Sequence variants of a minibinder against the Stomatobaculum ribonuclease P protein component

The target was the ribonuclease P protein component from Stomatobaculum.

Target sequence: MRRFPSIKDNCEFRQIYESGGTRADRNLVLYLCFRPAGDSRIGISASKKIGNSVVRHRVTRVLREIFRLHRHAFTSPCDLIFVVRKDGAKQDYRTLEASFLKLCRAQGILEEARC

Starting binder sequence: HSKLLKVTAKGFIFYIRVEGDDFEIVRAIKLKGSHKEMFEVLIEAIDILFDKEEDPDYKVEVLQ

Predicted starting complex, target first:
């Protein structure tokens, strides 16, 4: 799994503005940047207002693990940018996982079960 | 029941559908500034809406 340098790179401008969609719940904001090919990537923004460095590092690590465990279910290559909201920084793994999956499904990027 | 909000701020307009704690950015319009600024303003707007804060640079209108 490869991290990209920041959400300020090339794809953020197109996705925020023109397409890809943006969804949020109480815990996270999800932005997408569709890629023509390659592996999906995750970027995480956790500002100082959500907590101290321990809190921010913990939630970042949790979201990366959730992405790692679910990346095989993504139907399209995309850069996923998650912004951690204040309430999200306090949530346990399972609650963050539920938000992660809900927002991804709302964007239509997760594989549905098939026969 | 969902609500549609129009947020005008710092040269940007966002149309945001809100249902409970869930937010969907339906439309975004850049009147001036950069796309990077647009992203930063959007994040702040979401936080203002969730925390029900007031900020003189962020005008919120309920459309529905």
């Amino acid at each position: 799994m490869r991290r990209f340098p920041s959400i300020k790179d090339n794809c953020e401008f197109r996705q925020i503005y023109e397409s890809g969609g943006t969804r949020a719940d109480r815990n996270l904001v999800l932005y997408l940047c569709f890629r023509p090919a390659g592996d999906s990537r995750i970027g995480i923004s956790a500002s100082k207002k959500i907590g101290n460095s321990v809190v921010r590092h913990r939630v970042t690590r949790v979201l990366r693990e959730i992405f790692r465990l679910h990346r095989h279910a993504f139907t399209s290559p995309c850069d996923l940018i998650f912004v951690v909201r204040k309430d999200g920084a306090k949530q346990d793994y399972r609650t963050l996982e539920a938000s992660f999956l809900k927002l991804c499904r709302a964007q239509g990027i997760l594989e549905e079960a098939r026969c | 029941h969902s609500k549609l909000l129009k947020v005008t701020a710092k040269g940007f307009i966002f149309y945001i559908r809100v249902e409970g704690d869930d937010f969907e950015i339906v439309r975004a319009i850049k009147l001036k500034g950069s796309h990077k600024e647009m992203f930063e303003v959007l994040i702040e707007a979401i936080d203002i809406l969730f925390d029900k804060e007031e900020d003189p640079d962020y005008k919120v209108e309920v459309l529905q």

All structures and binding outcomes reported here were predicted by computation, and none was measured.

The first mutant carried p.Phe50Tyr in the binder's helix and performed about as well in silico as the starting design, which remained the running best. Phe50 had rested against target Arg26 and Arg85, and the tyrosine ring did the same. The added hydroxyl found no hydrogen-bond partner on the target, so the two aromatic side chains appeared interchangeable here.

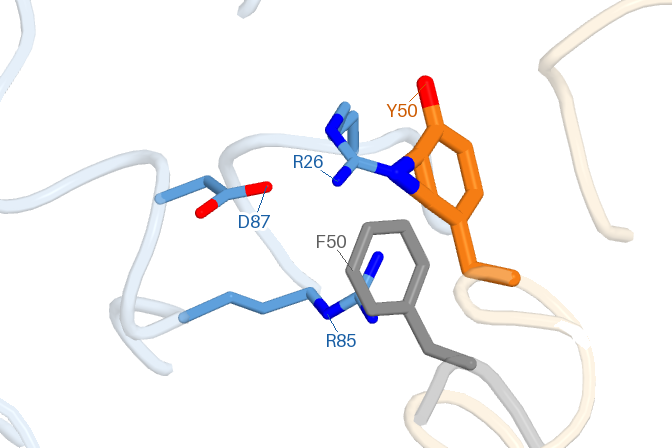
The p.Phe50Tyr edit is shown with the old side chain in gray, the new one in orange, and target Arg26, Arg85 and Asp87 in blue. Dashes in these pictures mark polar contacts in a single prediction; the discussion ignores those that don't recur across predictions.

The helix edit p.Asp47Glu left the modelled interface at about the same level. Asp47 had formed salt bridges with target Lys49 and Arg85, whereas glutamate, longer by a methylene group, paired only with Arg85. The link from this position to Lys49 therefore seemed dispensable, at least while an acid still reached Arg85.

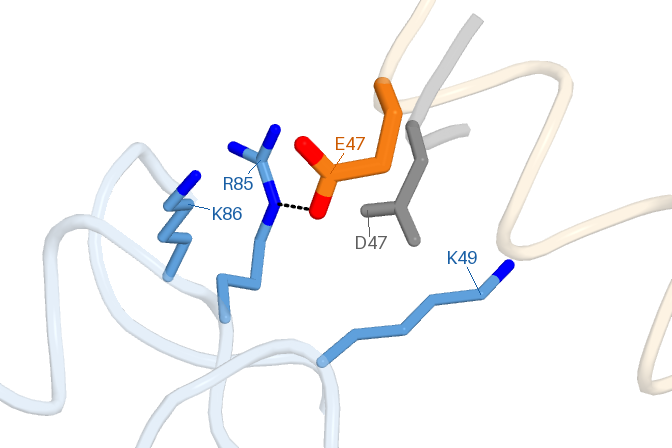
The p.Asp47Glu edit is shown beside target Lys49, Arg85 and Lys86.

With p.Ile25Pro, in the binder's third strand, the mutant underperformed the running best in silico. Ile25 had hydrogen-bonded to target Thr22, backbone to backbone, and also lay against that residue. The proline mutant could not be placed reliably on the target, so its contacts were unknown. Proline lacks an amide hydrogen and fits poorly within a β-strand, which probably disturbed the pairing between the binder and target strands.

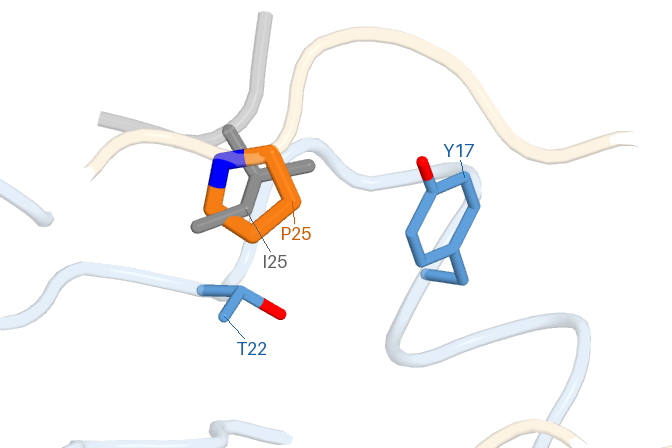
Target Tyr17 and Thr22 are drawn around the p.Ile25Pro edit.

At the same position, p.Ile25Leu made no appreciable difference in silico. Leucine preserved both the main-chain hydrogen bond and the packing with target Thr22, although binder Asp21 no longer leaned on target Arg26. Together with the proline result, this suggested that an ordinary strand backbone mattered more than the branching of the aliphatic side chain.

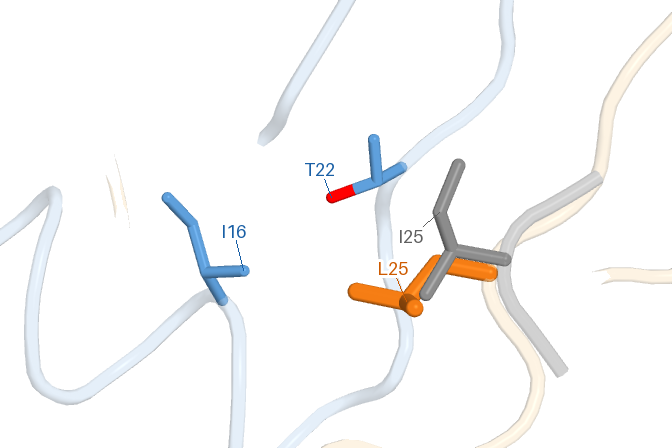
The p.Ile25Leu edit appears with target Ile16 and Thr22.

Farther along the third strand, p.Lys30Val gave a mutant that matched the running best in silico. Lys30 had only grazed target Tyr17, and valine made no lasting contact with the target. Elsewhere, binder Asp21 lost its packing against target Arg26, and binder Glu44 lost its salt bridge to target Lys49, with no evident net cost.

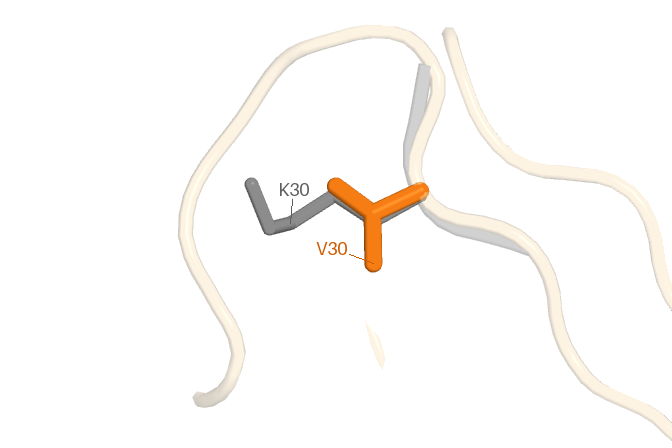
The p.Lys30Val edit is shown with the old binder laid onto the new pose and no target residue close enough to draw.

The modelled interface neither improved nor deteriorated with p.Phe23Tyr, also in the third strand. Like phenylalanine, tyrosine sat against target Ala24 and shared a backbone hydrogen bond with it. The methyl side chain of alanine offers nothing to a hydroxyl group, consistent with the absence of any new interaction.

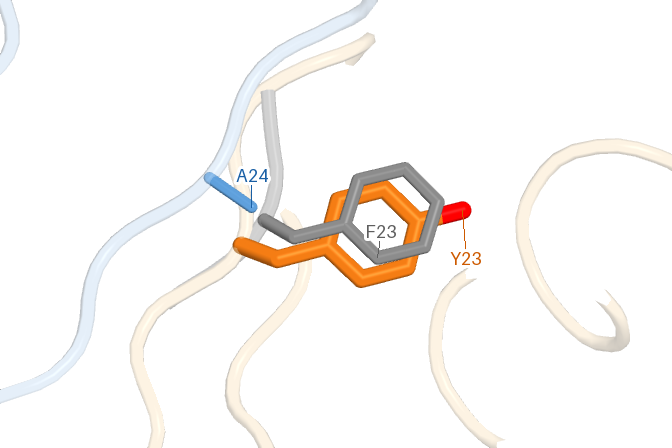
The p.Phe23Tyr edit is drawn next to target Ala24.

The modelled interface improved greatly with p.Phe23Met at the same site, and this mutant became the running best. Met23 retained the backbone hydrogen bond to target Ala24 but gave up the packing that the ring had made there, so the contacts did not explain the gain. One possibility was that a slimmer, flexible side chain let the paired strands settle together more easily than either phenylalanine or tyrosine did. Met23 was carried forward.

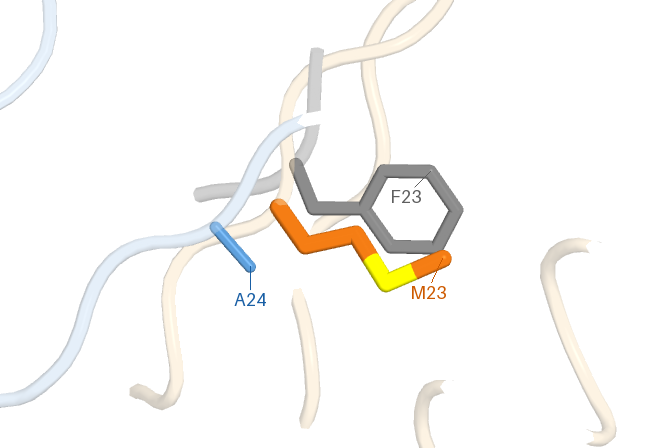
The p.Phe23Met edit is drawn next to target Ala24.

On the Met23 background, p.Asp22Tyr at the start of the third strand performed on a par with the running best in silico. Asp22 had formed a salt bridge with target Lys102 while lying near the like charge of target Asp25. Tyrosine instead hydrogen-bonded to target Arg23 and packed against Arg23, Leu103 and Ala106, while binder Asp21 stopped packing against target Arg26. The new contacts and the relief of repulsion may have roughly offset what was lost.

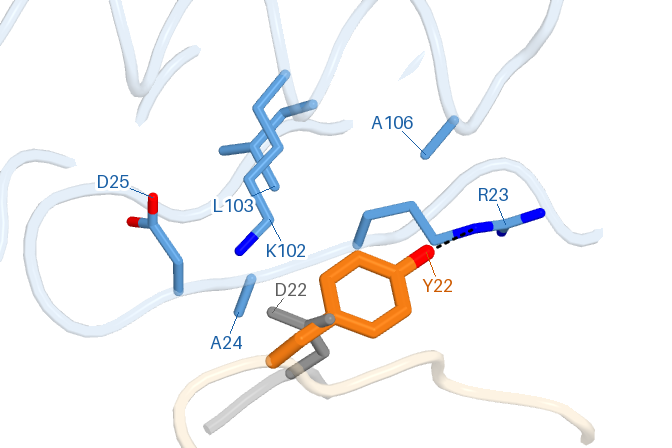
The p.Asp22Tyr edit is shown among target Arg23, Asp25, Lys102, Leu103 and Ala106.

The third-strand edit p.Ile29Lys had little effect on the modelled interface. Neither isoleucine nor lysine engaged the target consistently, which probably explained why a charged side chain could replace a hydrophobic one without changing predicted binding.

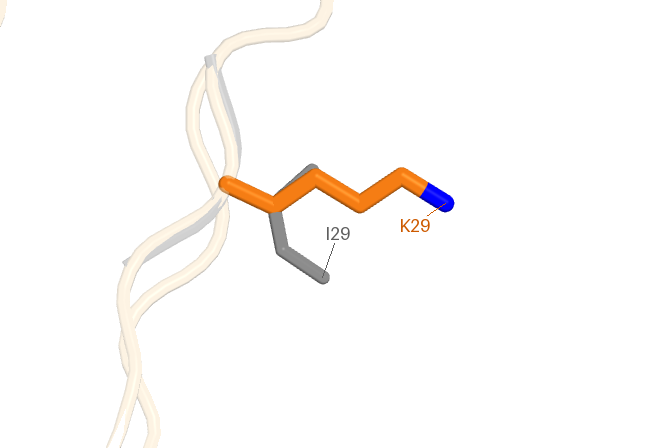
The old binder is overlaid on the new pose at p.Ile29Lys, with no target residue near enough to draw.

A mutant bearing p.Phe39Val in the helix held level with the running best in silico. In the running best, Phe39 reached across a hydrophobic patch formed by target Ile7, Tyr31 and Val83. The smaller valine touched only Tyr31. The wider reach of the ring was apparently not essential, although the contacts gave no reason why losing it cost so little.

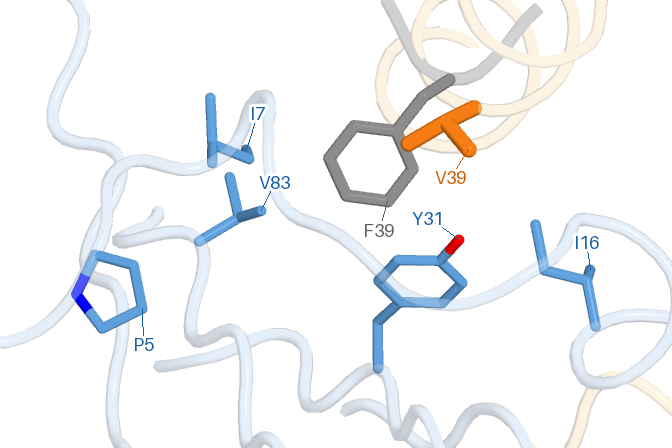
Target Pro5, Ile7, Ile16, Tyr31 and Val83 are drawn around the p.Phe39Val edit.

After p.Phe50Leu in the helix, the modelled interface was about as good as before. Phe50 in the running best lay against target Asp25, Arg26 and Arg85, and leucine kept only the contact with Arg85. An aromatic ring thus seemed unnecessary, perhaps because an aliphatic group can also rest along the hydrocarbon portion of an arginine side chain.

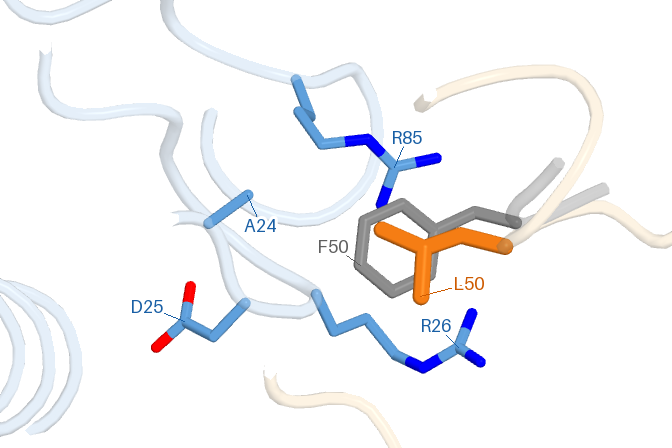
The p.Phe50Leu edit appears with target Ala24, Asp25, Arg26 and Arg85.

Lengthening a third-strand acid through p.Asp22Glu produced no clear change in silico. Glutamate maintained the salt bridge to target Lys102, added packing against that lysine, and no longer sat close to target Asp25. These changes looked favorable, but easing the repulsion was apparently insufficient to raise predicted binding, and Asp22 stayed in the running best.

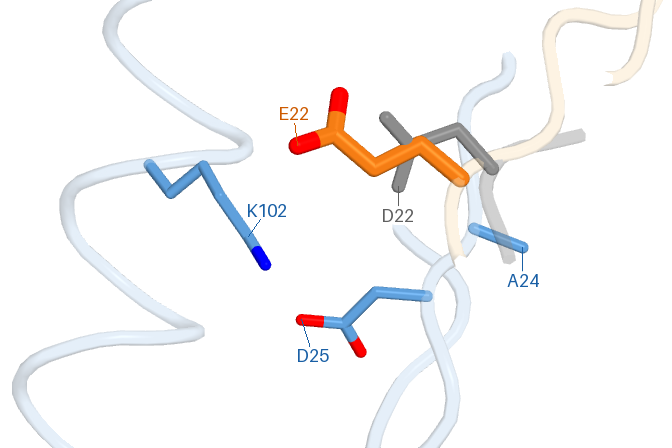
The p.Asp22Glu edit is shown beside target Ala24, Asp25 and Lys102.

The p.Ile29Leu mutant, altered in the third strand, was comparable to the running best in silico. Leucine, like isoleucine and lysine before it, made no persistent contact with the target. The similar results for all three residues suggested that this side chain contributed little to recognition.

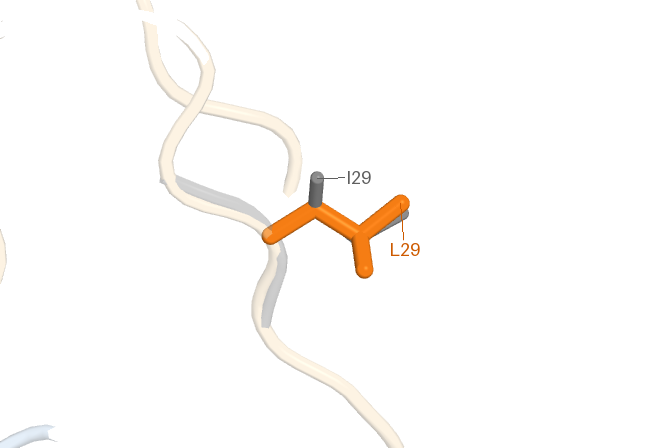
The p.Ile29Leu edit is shown with the old binder superimposed on the new pose and no target residue within drawing range.

With p.Phe50Arg in the helix, the modelled interface deteriorated sharply. Arginine still lay against target Arg26 and Arg85, though no longer against Asp25, and it gained a hydrogen bond to the Arg26 backbone and a salt bridge to target Asp87. However, it also brought a positive charge close to both target arginines. Since the uncharged phenylalanine, tyrosine and leucine had all been tolerated, repulsion was the likely cause, outweighing the new polar interactions.

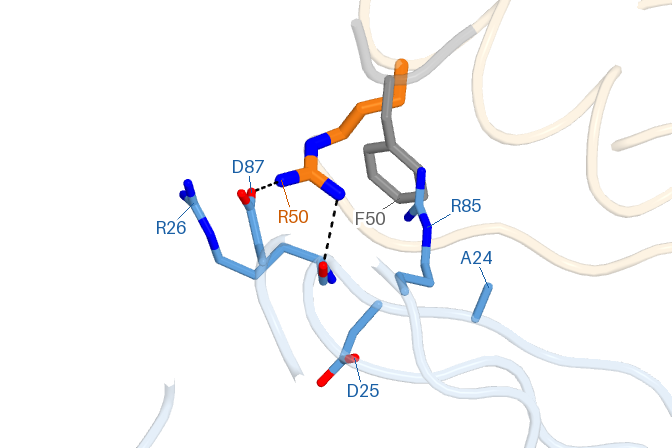
Target Ala24, Asp25, Arg26, Arg85 and Asp87 are drawn around the p.Phe50Arg edit.

Another helix edit, p.Glu44Phe, neither outperformed nor underperformed the running best in silico. The salt bridge from Glu44 to target Lys49 disappeared, and phenylalanine found no stable partner, while binder Phe39 gained contact with target Tyr17. As with p.Lys30Val, the loss of this bridge was tolerated, suggesting that it was a minor contributor.

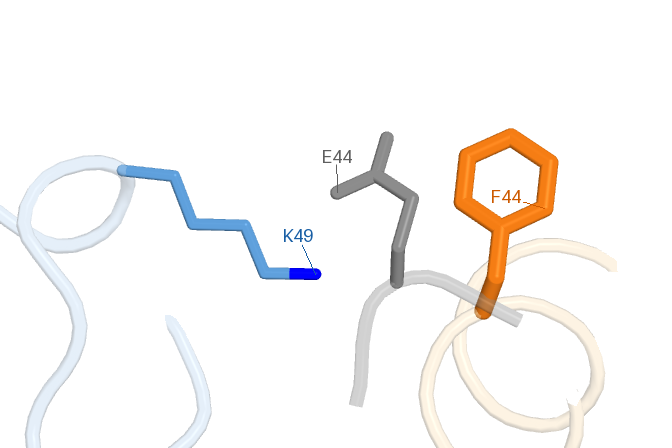
The p.Glu44Phe edit is shown next to target Lys49.

The p.Asp22Met mutant, altered in the third strand, outperformed the running best in silico and replaced it. Methionine gave up the salt bridge to target Lys102, removed the like charge near target Asp25, and packed against Lys102 and Ala106 in a target helix. Binder Asp21 switched its salt bridge from target Arg26 to Lys102. In addition, binder Glu24 gained a hydrogen bond to the backbone of target Gly20, and binder Ile25 came to rest against target Tyr17. Tyrosine and glutamate had also relieved the repulsion without benefit, so the gain more plausibly came from the fit of a flexible nonpolar side chain together with these neighboring adjustments.

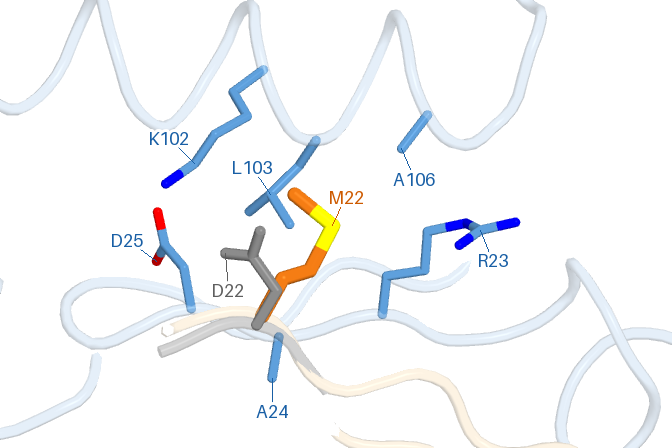
The p.Asp22Met edit is shown among target Arg23, Asp25, Lys102, Leu103 and Ala106.

The best design overall combined p.Phe23Met and p.Asp22Met. It far outperformed the starting design in silico, and its interface was predicted with confidence.

Final binder sequence: HSKLLKVTAKGFIFYIRVEGDMMEIVRAIKLKGSHKEMFEVLIEAIDILFDKEEDPDYKVEVLQ

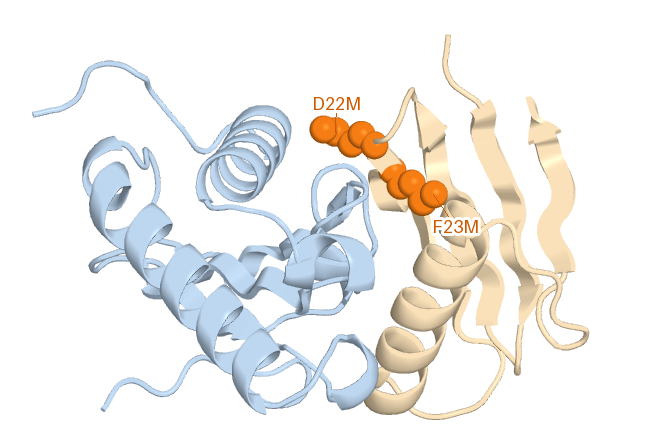
The whole final complex is shown with the target in pale blue, the binder in pale orange, and the side chains from p.Asp22Met and p.Phe23Met as orange spheres.

Taken together, the predictions favored a binder that paired a strand with the target and laid a helix over the adjoining hydrophobic surface. Binder Met23, Ile25, Val26 and Arg27 made backbone hydrogen bonds to target Ala24, Thr22, Ser19 and Tyr17, respectively. Along this binder strand, methionine was preferred to aromatic residues at position 23, and to acids or tyrosine at position 22, while position 25 accepted isoleucine or leucine. The nearby acids Asp21 and Glu24 complemented target Lys102 and Arg23.

In the binder helix, the favored design placed nonpolar Met38, Phe39, Leu42, Ile43 and Ile46 against a surface that included target Phe13, Tyr17, Val29, Tyr31 and Val83. Of these binder positions only 39 was varied, and it tolerated valine. Target Arg85 was met by binder Asp47, for which glutamate also served, and by Asp51, while position 50 suited an uncharged aromatic or aliphatic side chain. Binder positions 29, 30 and 44 were indifferent to the edits tried. The predictions argued against proline within the pairing strand and, most strongly, against a positive charge at position 50 beside target Arg26 and Arg85.